A phenylalanine on one of the strands is the landmark of this site, lying between a greasy helical face and a group of lysines. The target is an Arm DNA-binding domain-containing protein from Bacteroidaceae, and the binder is an 88-residue helical miniprotein. All structures and binding effects here come from computation, so none is an experimental finding.

Target: MKSTFSVIYYLKRQVVKKDGTVPVMGRITVDGSQTQFSCKLTVDPKLWDTKGGRVTGRSTAALETNRMLDKMRVRINKHYQEIMERDNS

Starting binder: GLKKILKKLQEFAIILMYLDEIKKIDEAVKAGKSKKEVRKTMKREAETLYKEYKDSGDDSFDVDMFLKAAEAHYDEAVKELEEEKKNQ

Folding the sequences together gives this model.
Amino acid sequence: MKSTFSVIYYLKRQVVKKDGTVPVMGRITVDGSQTQFSCKLTVDPKLWDTKGGRVTGRSTAALETNRMLDKMRVRINKHYQEIMERDNS
Amino acid sequence: GLKKILKKLQEFAIILMYLDEIKKIDEAVKAGKSKKEVRKTMKREAETLYKEYKDSGDDSFDVDMFLKAAEAHYDEAVKELEEEKKNQ
């Protein structure tokens, strides 16, 4: 059927930390409904790719941040599939 | 239904984001601590996190959602430990 699931990342630009970085938020969408969560990550807003939902550049920090974001999306997706299997009573 | 699924996914995402704090639950379960003891510990952790966020001007930390996620993790950890004991 037409079940949809996505995780995207965006910046909470209203909040700027003392070091100039901005918090990263996640948004989970299931079938047109959504919820948000804090990623417990901050990034340099100058390096953020809004369309891609990731940090640009090839620094170690950028690569590690992007690896964490990708890993989180995969794990949340896996958990969604587990809920659908378990919670279909 | 759909609201329940979203809430569970949000709780899971919180667990992933606050793994250092949540790991204490795994240790507590192995030590035989009760759900009440774990809730008290996690409440203290949540208050510390709330203060850190507030002091930085970041209002995105949701204490209630953190505690719900922690309690859900406790329940899963207990279930897993009980299953391990049956396989011994």

The binder's first helix runs past that phenylalanine, target F37, while a binder loop carrying D58 and D59 meets target K12 and K17. Each variant is built on the template, meaning the best design so far.

## Variant 1: L6F/F12A

With L6F/F12A, predicted affinity decreases relative to the template. Binder L6 lies against target V30, S33, Q34 and T35, and binder F12 covers target R75, I76 and H79. One substitution adds bulk and the other removes a ring, but the variant has no reliable docking to show which matters.

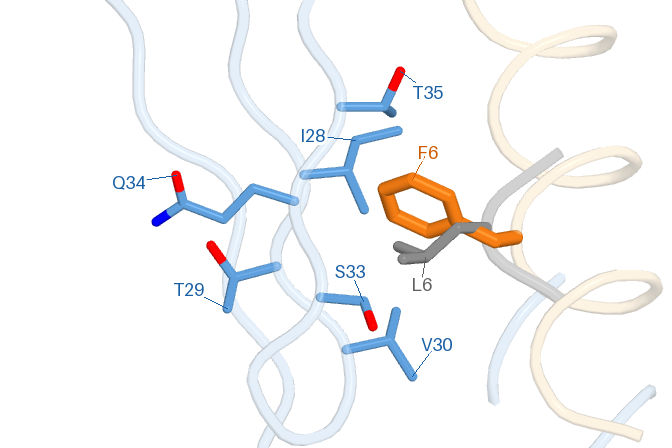
L6F near target V30 and S33 to T35, with the old side chain gray, the new one orange and target residues blue. In every panel, a dashed line is a polar contact in that particular model; the discussion ignores those that don't recur across predictions.

## Variant 2: I5L/F12N/Y18W

Per the model, binding after I5L/F12N/Y18W moves downward. In the template, binder I5 touches target Y80 and I83, and binder Y18 rests against target K40. The new contacts are uncertain. Trading the binder's F12 ring for a small polar amide plausibly costs nonpolar contact, though any of the three could contribute.

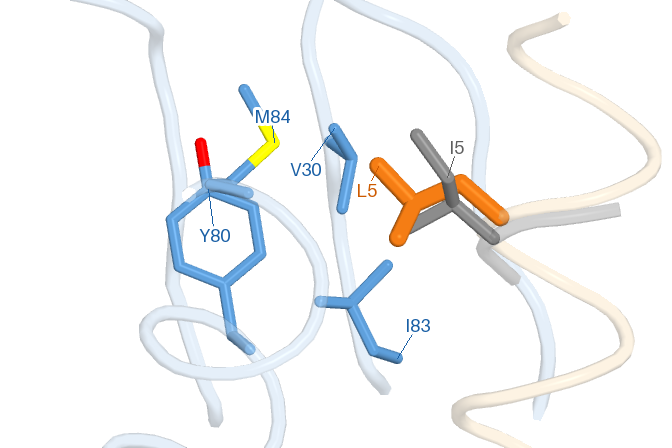
I5L beside target V30, Y80, I83 and M84.

## Variant 3: D59A/E76D

D59A/E76D likely makes a poorer binder than the template. Binder D59 forms a salt bridge with target K12, which alanine cannot do, whereas binder E76 has no stable contact. The missing charge is the natural suspect, but it is not tested alone and the variant's placement is unclear.

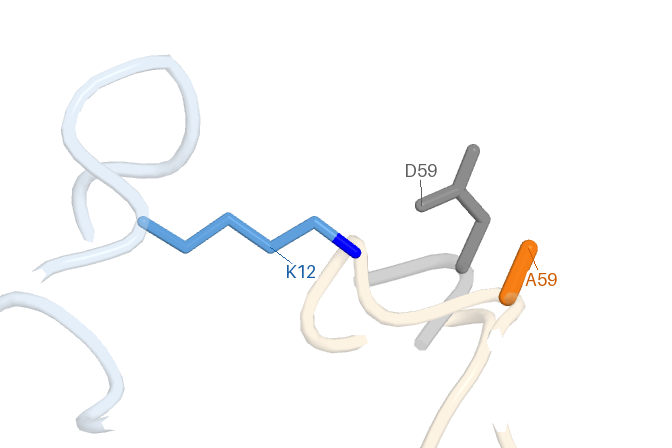
D59A next to target K12.

## Variant 4: F12M

What F12M produces is weaker predicted binding, with no dependable bound arrangement. Methionine is hydrophobic too, so greasiness alone seems insufficient here. A flat, rigid ring may cover target R75, I76 and H79 better than a flexible chain.

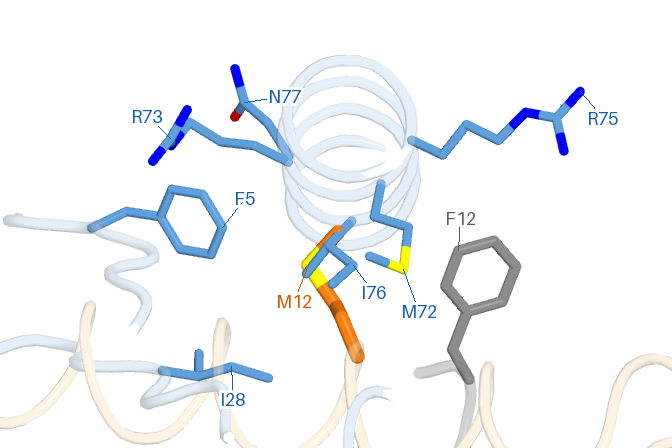
F12M, overlaid on the earlier design's pose, near target M72, R75 and I76.

## Variant 5: L2F/F12L

The L2F/F12L variant probably binds the target worse. Binder L2 originally meets target V30, D31 and S33, and the model cannot settle where either new side chain goes. The result fits a need for a ring at binder position 12, although L2F may carry its own cost.

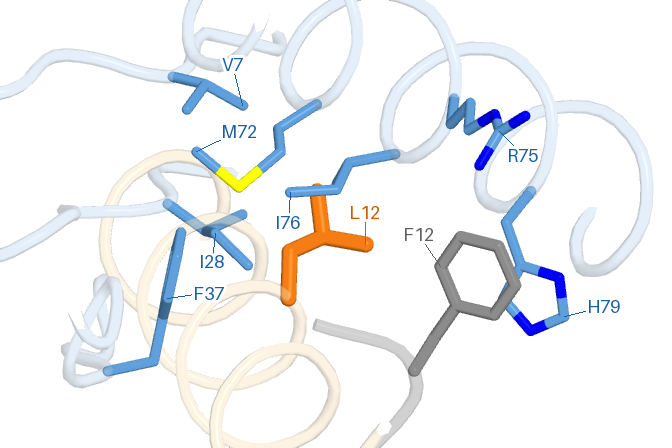
F12L, overlaid on the earlier design's pose, near target R75, I76 and H79.

## Variant 6: A13L/M17E

With A13L/M17E, predicted affinity decreases sharply. Binder A13 sits against target F37, and binder M17 reaches target F37, C39 and M72. Leucine could crowd this spot, and glutamate brings charge to a largely nonpolar patch. Both explanations are inferences, since no trustworthy complex emerges.

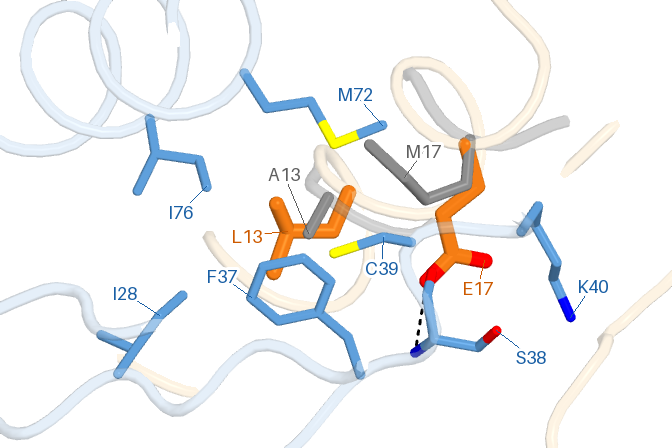
A13L/M17E around target F37, C39, M72 and I76.

## Variant 7: L6F

Per the model, binding after L6F alone moves steeply downward, and the docking becomes uncertain. Leucine's place against target V30 and S33 to T35 may be unable to take a ring. The drop is larger than with L6F/F12A, so these effects do not simply add.

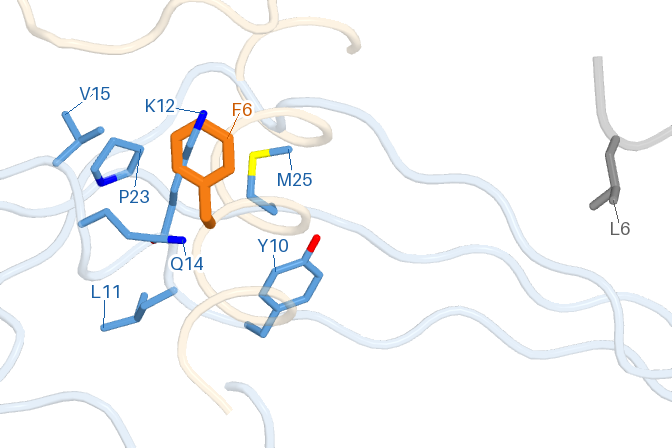
L6F, overlaid on the earlier design's pose, with target Y10, K12, P23 and M25 among the residues drawn.

## Variant 8: M17A

M17A likely makes a far better binder, and it becomes the template. Alanine keeps the contact with target C39 but gives up target F37 and M72, and the salt bridge from binder K8 to target D87 also disappears. Lost contacts do not explain a gain. Perhaps methionine is too bulky, and trimming it lets the helix seat more comfortably.

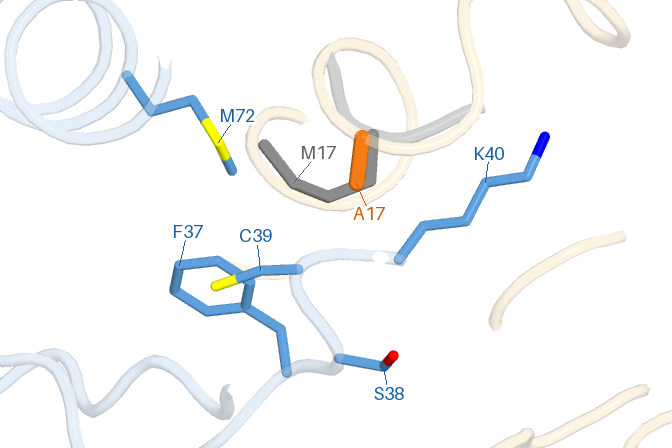
M17A beside target F37, C39 and M72.

## Variant 9: F12M/L16I/Y18K

What F12M/L16I/Y18K produces is much weaker predicted binding, without a credible docking. F12M has already scored poorly alone. In addition, binder L16, which lies against target R75, becomes β-branched, and binder position 18 brings a positive charge toward target K40. Their separate costs are unknown.

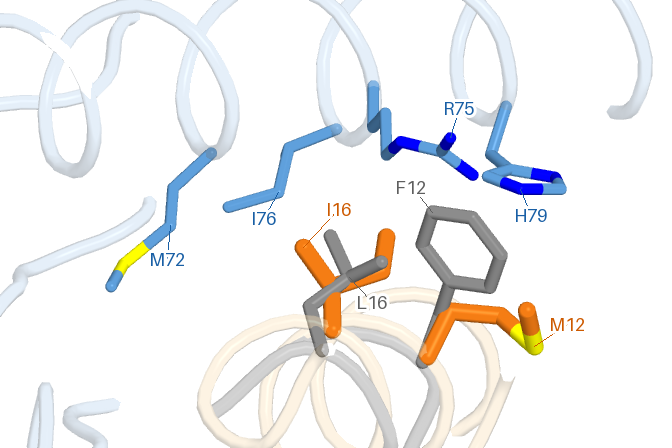
F12M and L16I facing target M72, R75, I76 and H79.

## Variant 10: I5H/A13I

The I5H/A13I variant probably binds far worse. Binder A13 touches both target F37 and I76 in this template, so isoleucine may not fit. Histidine is also a more polar partner for target Y80 and I83 than binder I5 is. The structure is too uncertain to separate these ideas.

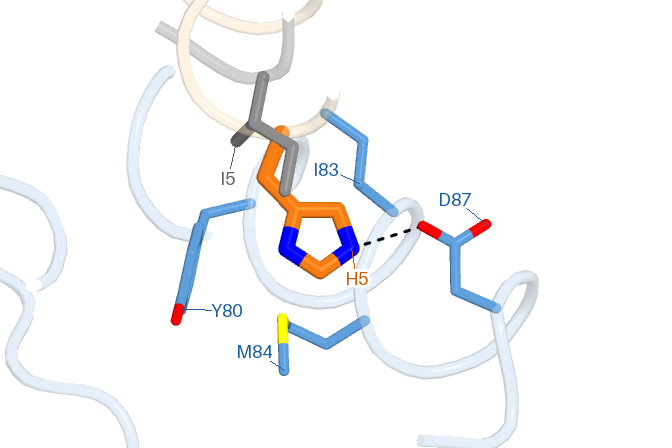
I5H near target Y80, I83, M84 and D87.

## Variant 11: Y18F/S60T

With Y18F/S60T, predicted affinity increases, and both substitutions are carried forward. Binder F18 still leans on target K40, so that contact does not need the hydroxyl. Binder position 60 shifts from target K12 and M25 to target P23 and M25, a nonpolar pair that may suit threonine's extra methyl. Either substitution could be responsible.

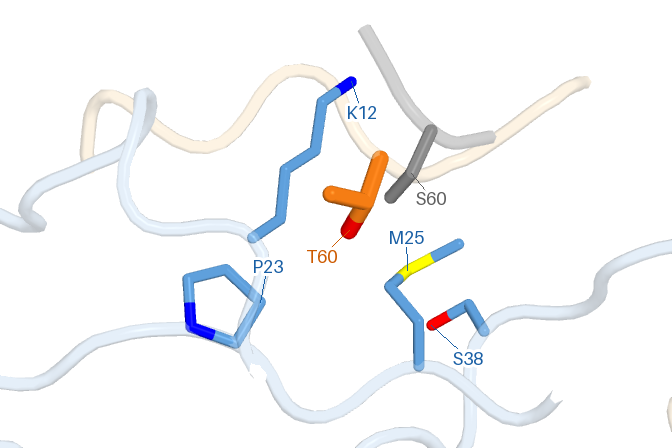
S60T among target K12, P23, M25 and S38.

## Variant 12: I15T/I25V/E83A

Per the model, binding after I15T/I25V/E83A moves upward, and all three join the template. None of these binder positions holds a lasting target contact before or after, so the interface offers no explanation. An effect on the binder's own fold is possible.

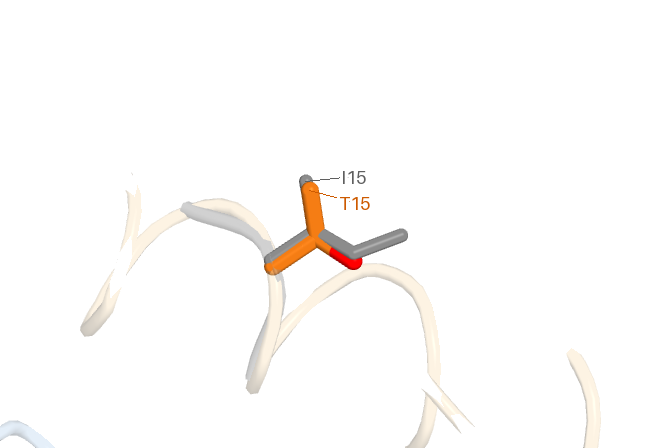
I15T, with no target residue close enough to draw.

## Variant 13: F12Y/V38M/L67I

F12Y/V38M/L67I is likely on par with the template and is not kept. Tyrosine preserves the contacts with target R75, I76 and H79, while binder positions 38 and 67 stay off the interface. This supports the idea that the aromatic ring is what counts at binder position 12.

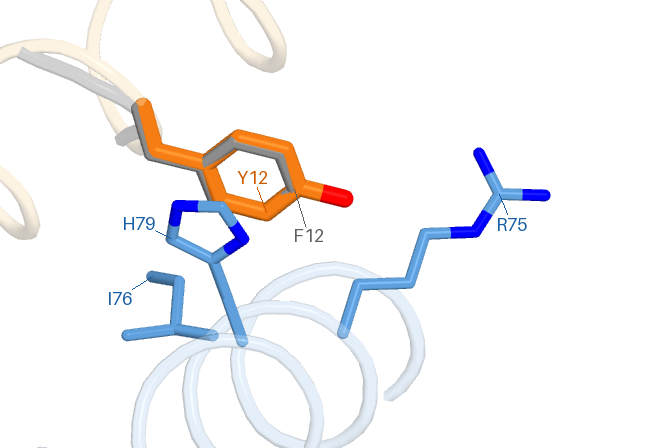
F12Y against target R75, I76 and H79.

## Variant 14: I14T/V38M/A77V

What I14T/V38M/A77V produces is essentially unaltered predicted binding, so the template stands. Binder position 14 only grazes target F37 with either side chain, and the other two substitutions make no persistent contact.

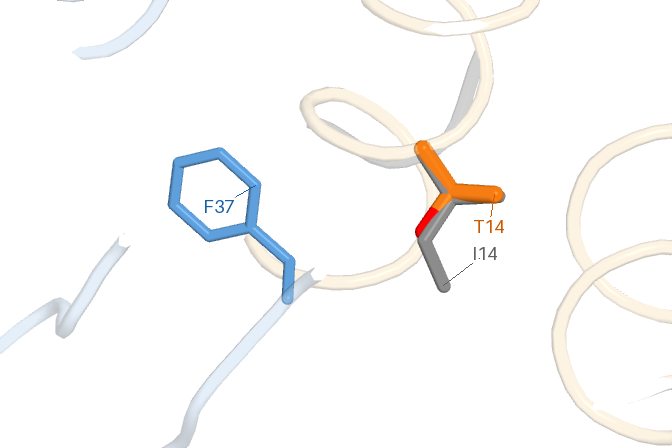
I14T near target F37.

## Variant 15: I5L/D58A

The I5L/D58A variant probably binds much worse. Leucine retains the contacts with target Y80 and I83, but alanine loses binder D58's salt bridge to target K17 and its contact with target V15. Other binder contacts go too: D59 with target K12, T60 with target M25, and L9 with target I83. This suggests D58 anchors its loop, although I5L may share the blame.

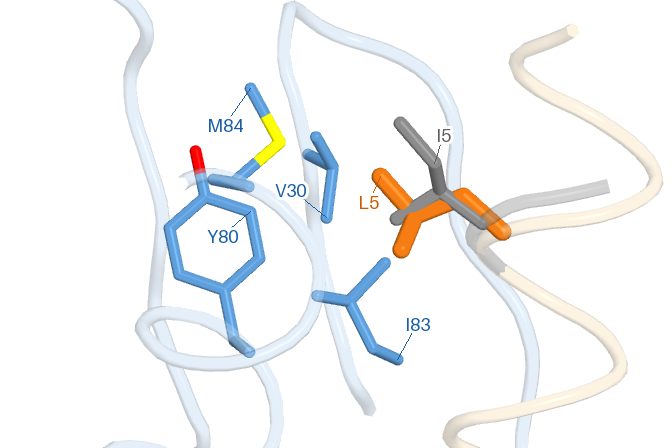
I5L facing target V30, Y80, I83 and M84.

## Variant 16: A13V

With A13V, predicted affinity decreases sharply. Valine still touches target F37 and I76, but binder L16 loses its contact with target M72. The added bulk may prop the helix away, and valine is also a poorer helix former than alanine. Both readings fit the earlier variants carrying isoleucine or, for bulk, leucine here.

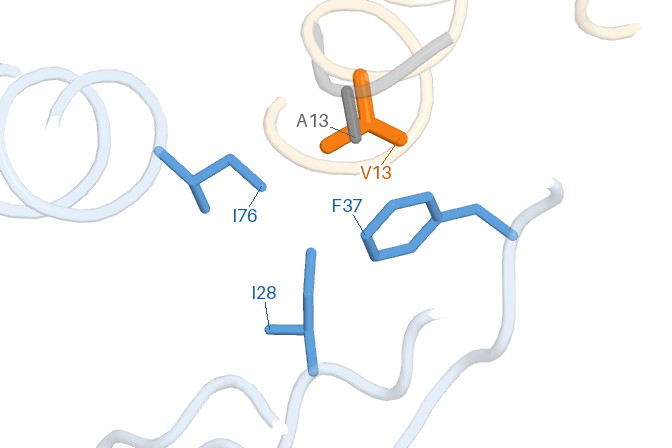
A13V beside target I28, F37 and I76.

## Variant 17: I14T

Per the model, binding after I14T alone moves neither up nor down, and it is not kept. Threonine brushes target F37 as lightly as isoleucine does, which suggests this position contributes little.

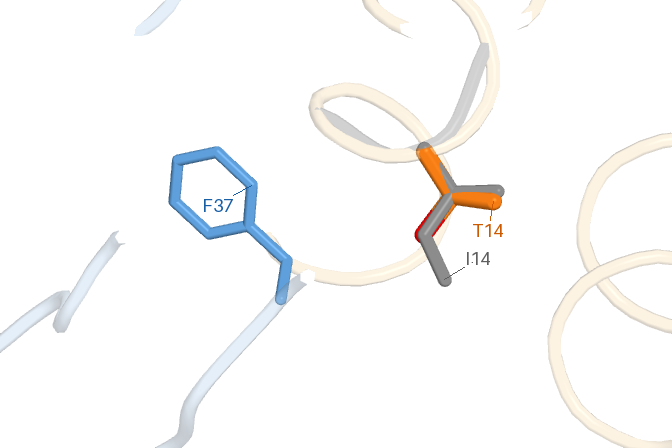
I14T on its own, next to target F37.

## What this target wants

The best design is variant 12, carrying I15T/M17A/Y18F/I25V/S60T/E83A. It is predicted to bind far better than the start, with a confidently modelled interface.

Final binder: GLKKILKKLQEFAITLAFLDEIKKVDEAVKAGKSKKEVRKTMKREAETLYKEYKDSGDDTFDVDMFLKAAEAHYDEAVKELEAEKKNQ

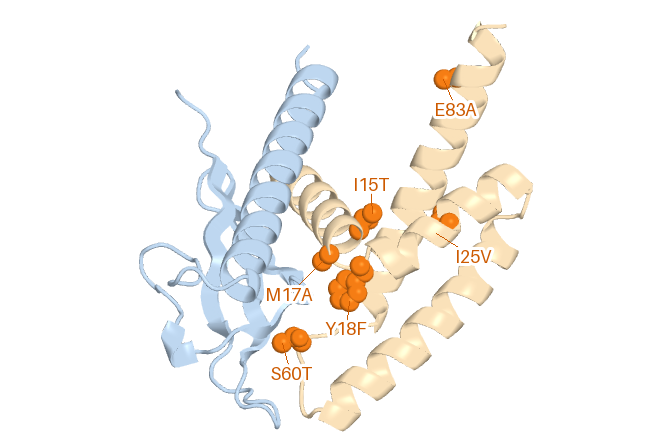
The final complex, with the target pale blue, the binder pale orange and side chains that differ from the start as orange spheres.

The predictions favor a first helix with large and small side chains in specific places. Binder L2, I5, L6, L9 and L16 supply aliphatic contacts, and Q10 hydrogen-bonds to target T35 and the backbone of target Q36. Binder position 12 prefers phenylalanine or tyrosine over target R75, I76 and H79. Positions 13 and 17 do best as alanine, facing target F37 and I76, and target C39, respectively.

Beyond that helix, the favored design offers acids to the target's lysines: binder E21 to K40, D58 to K17 and D59 to K12. Binder F18 rests against target S38 and K40, and binder T60 against target P23 and M25, though their benefit is seen only as a pair.

The predictions argue against phenylalanine at binder position 6, a nonaromatic residue at 12, anything larger than alanine at 13 and methionine at 17. They also discourage removing the binder's D58 or D59, though each was changed only alongside another substitution.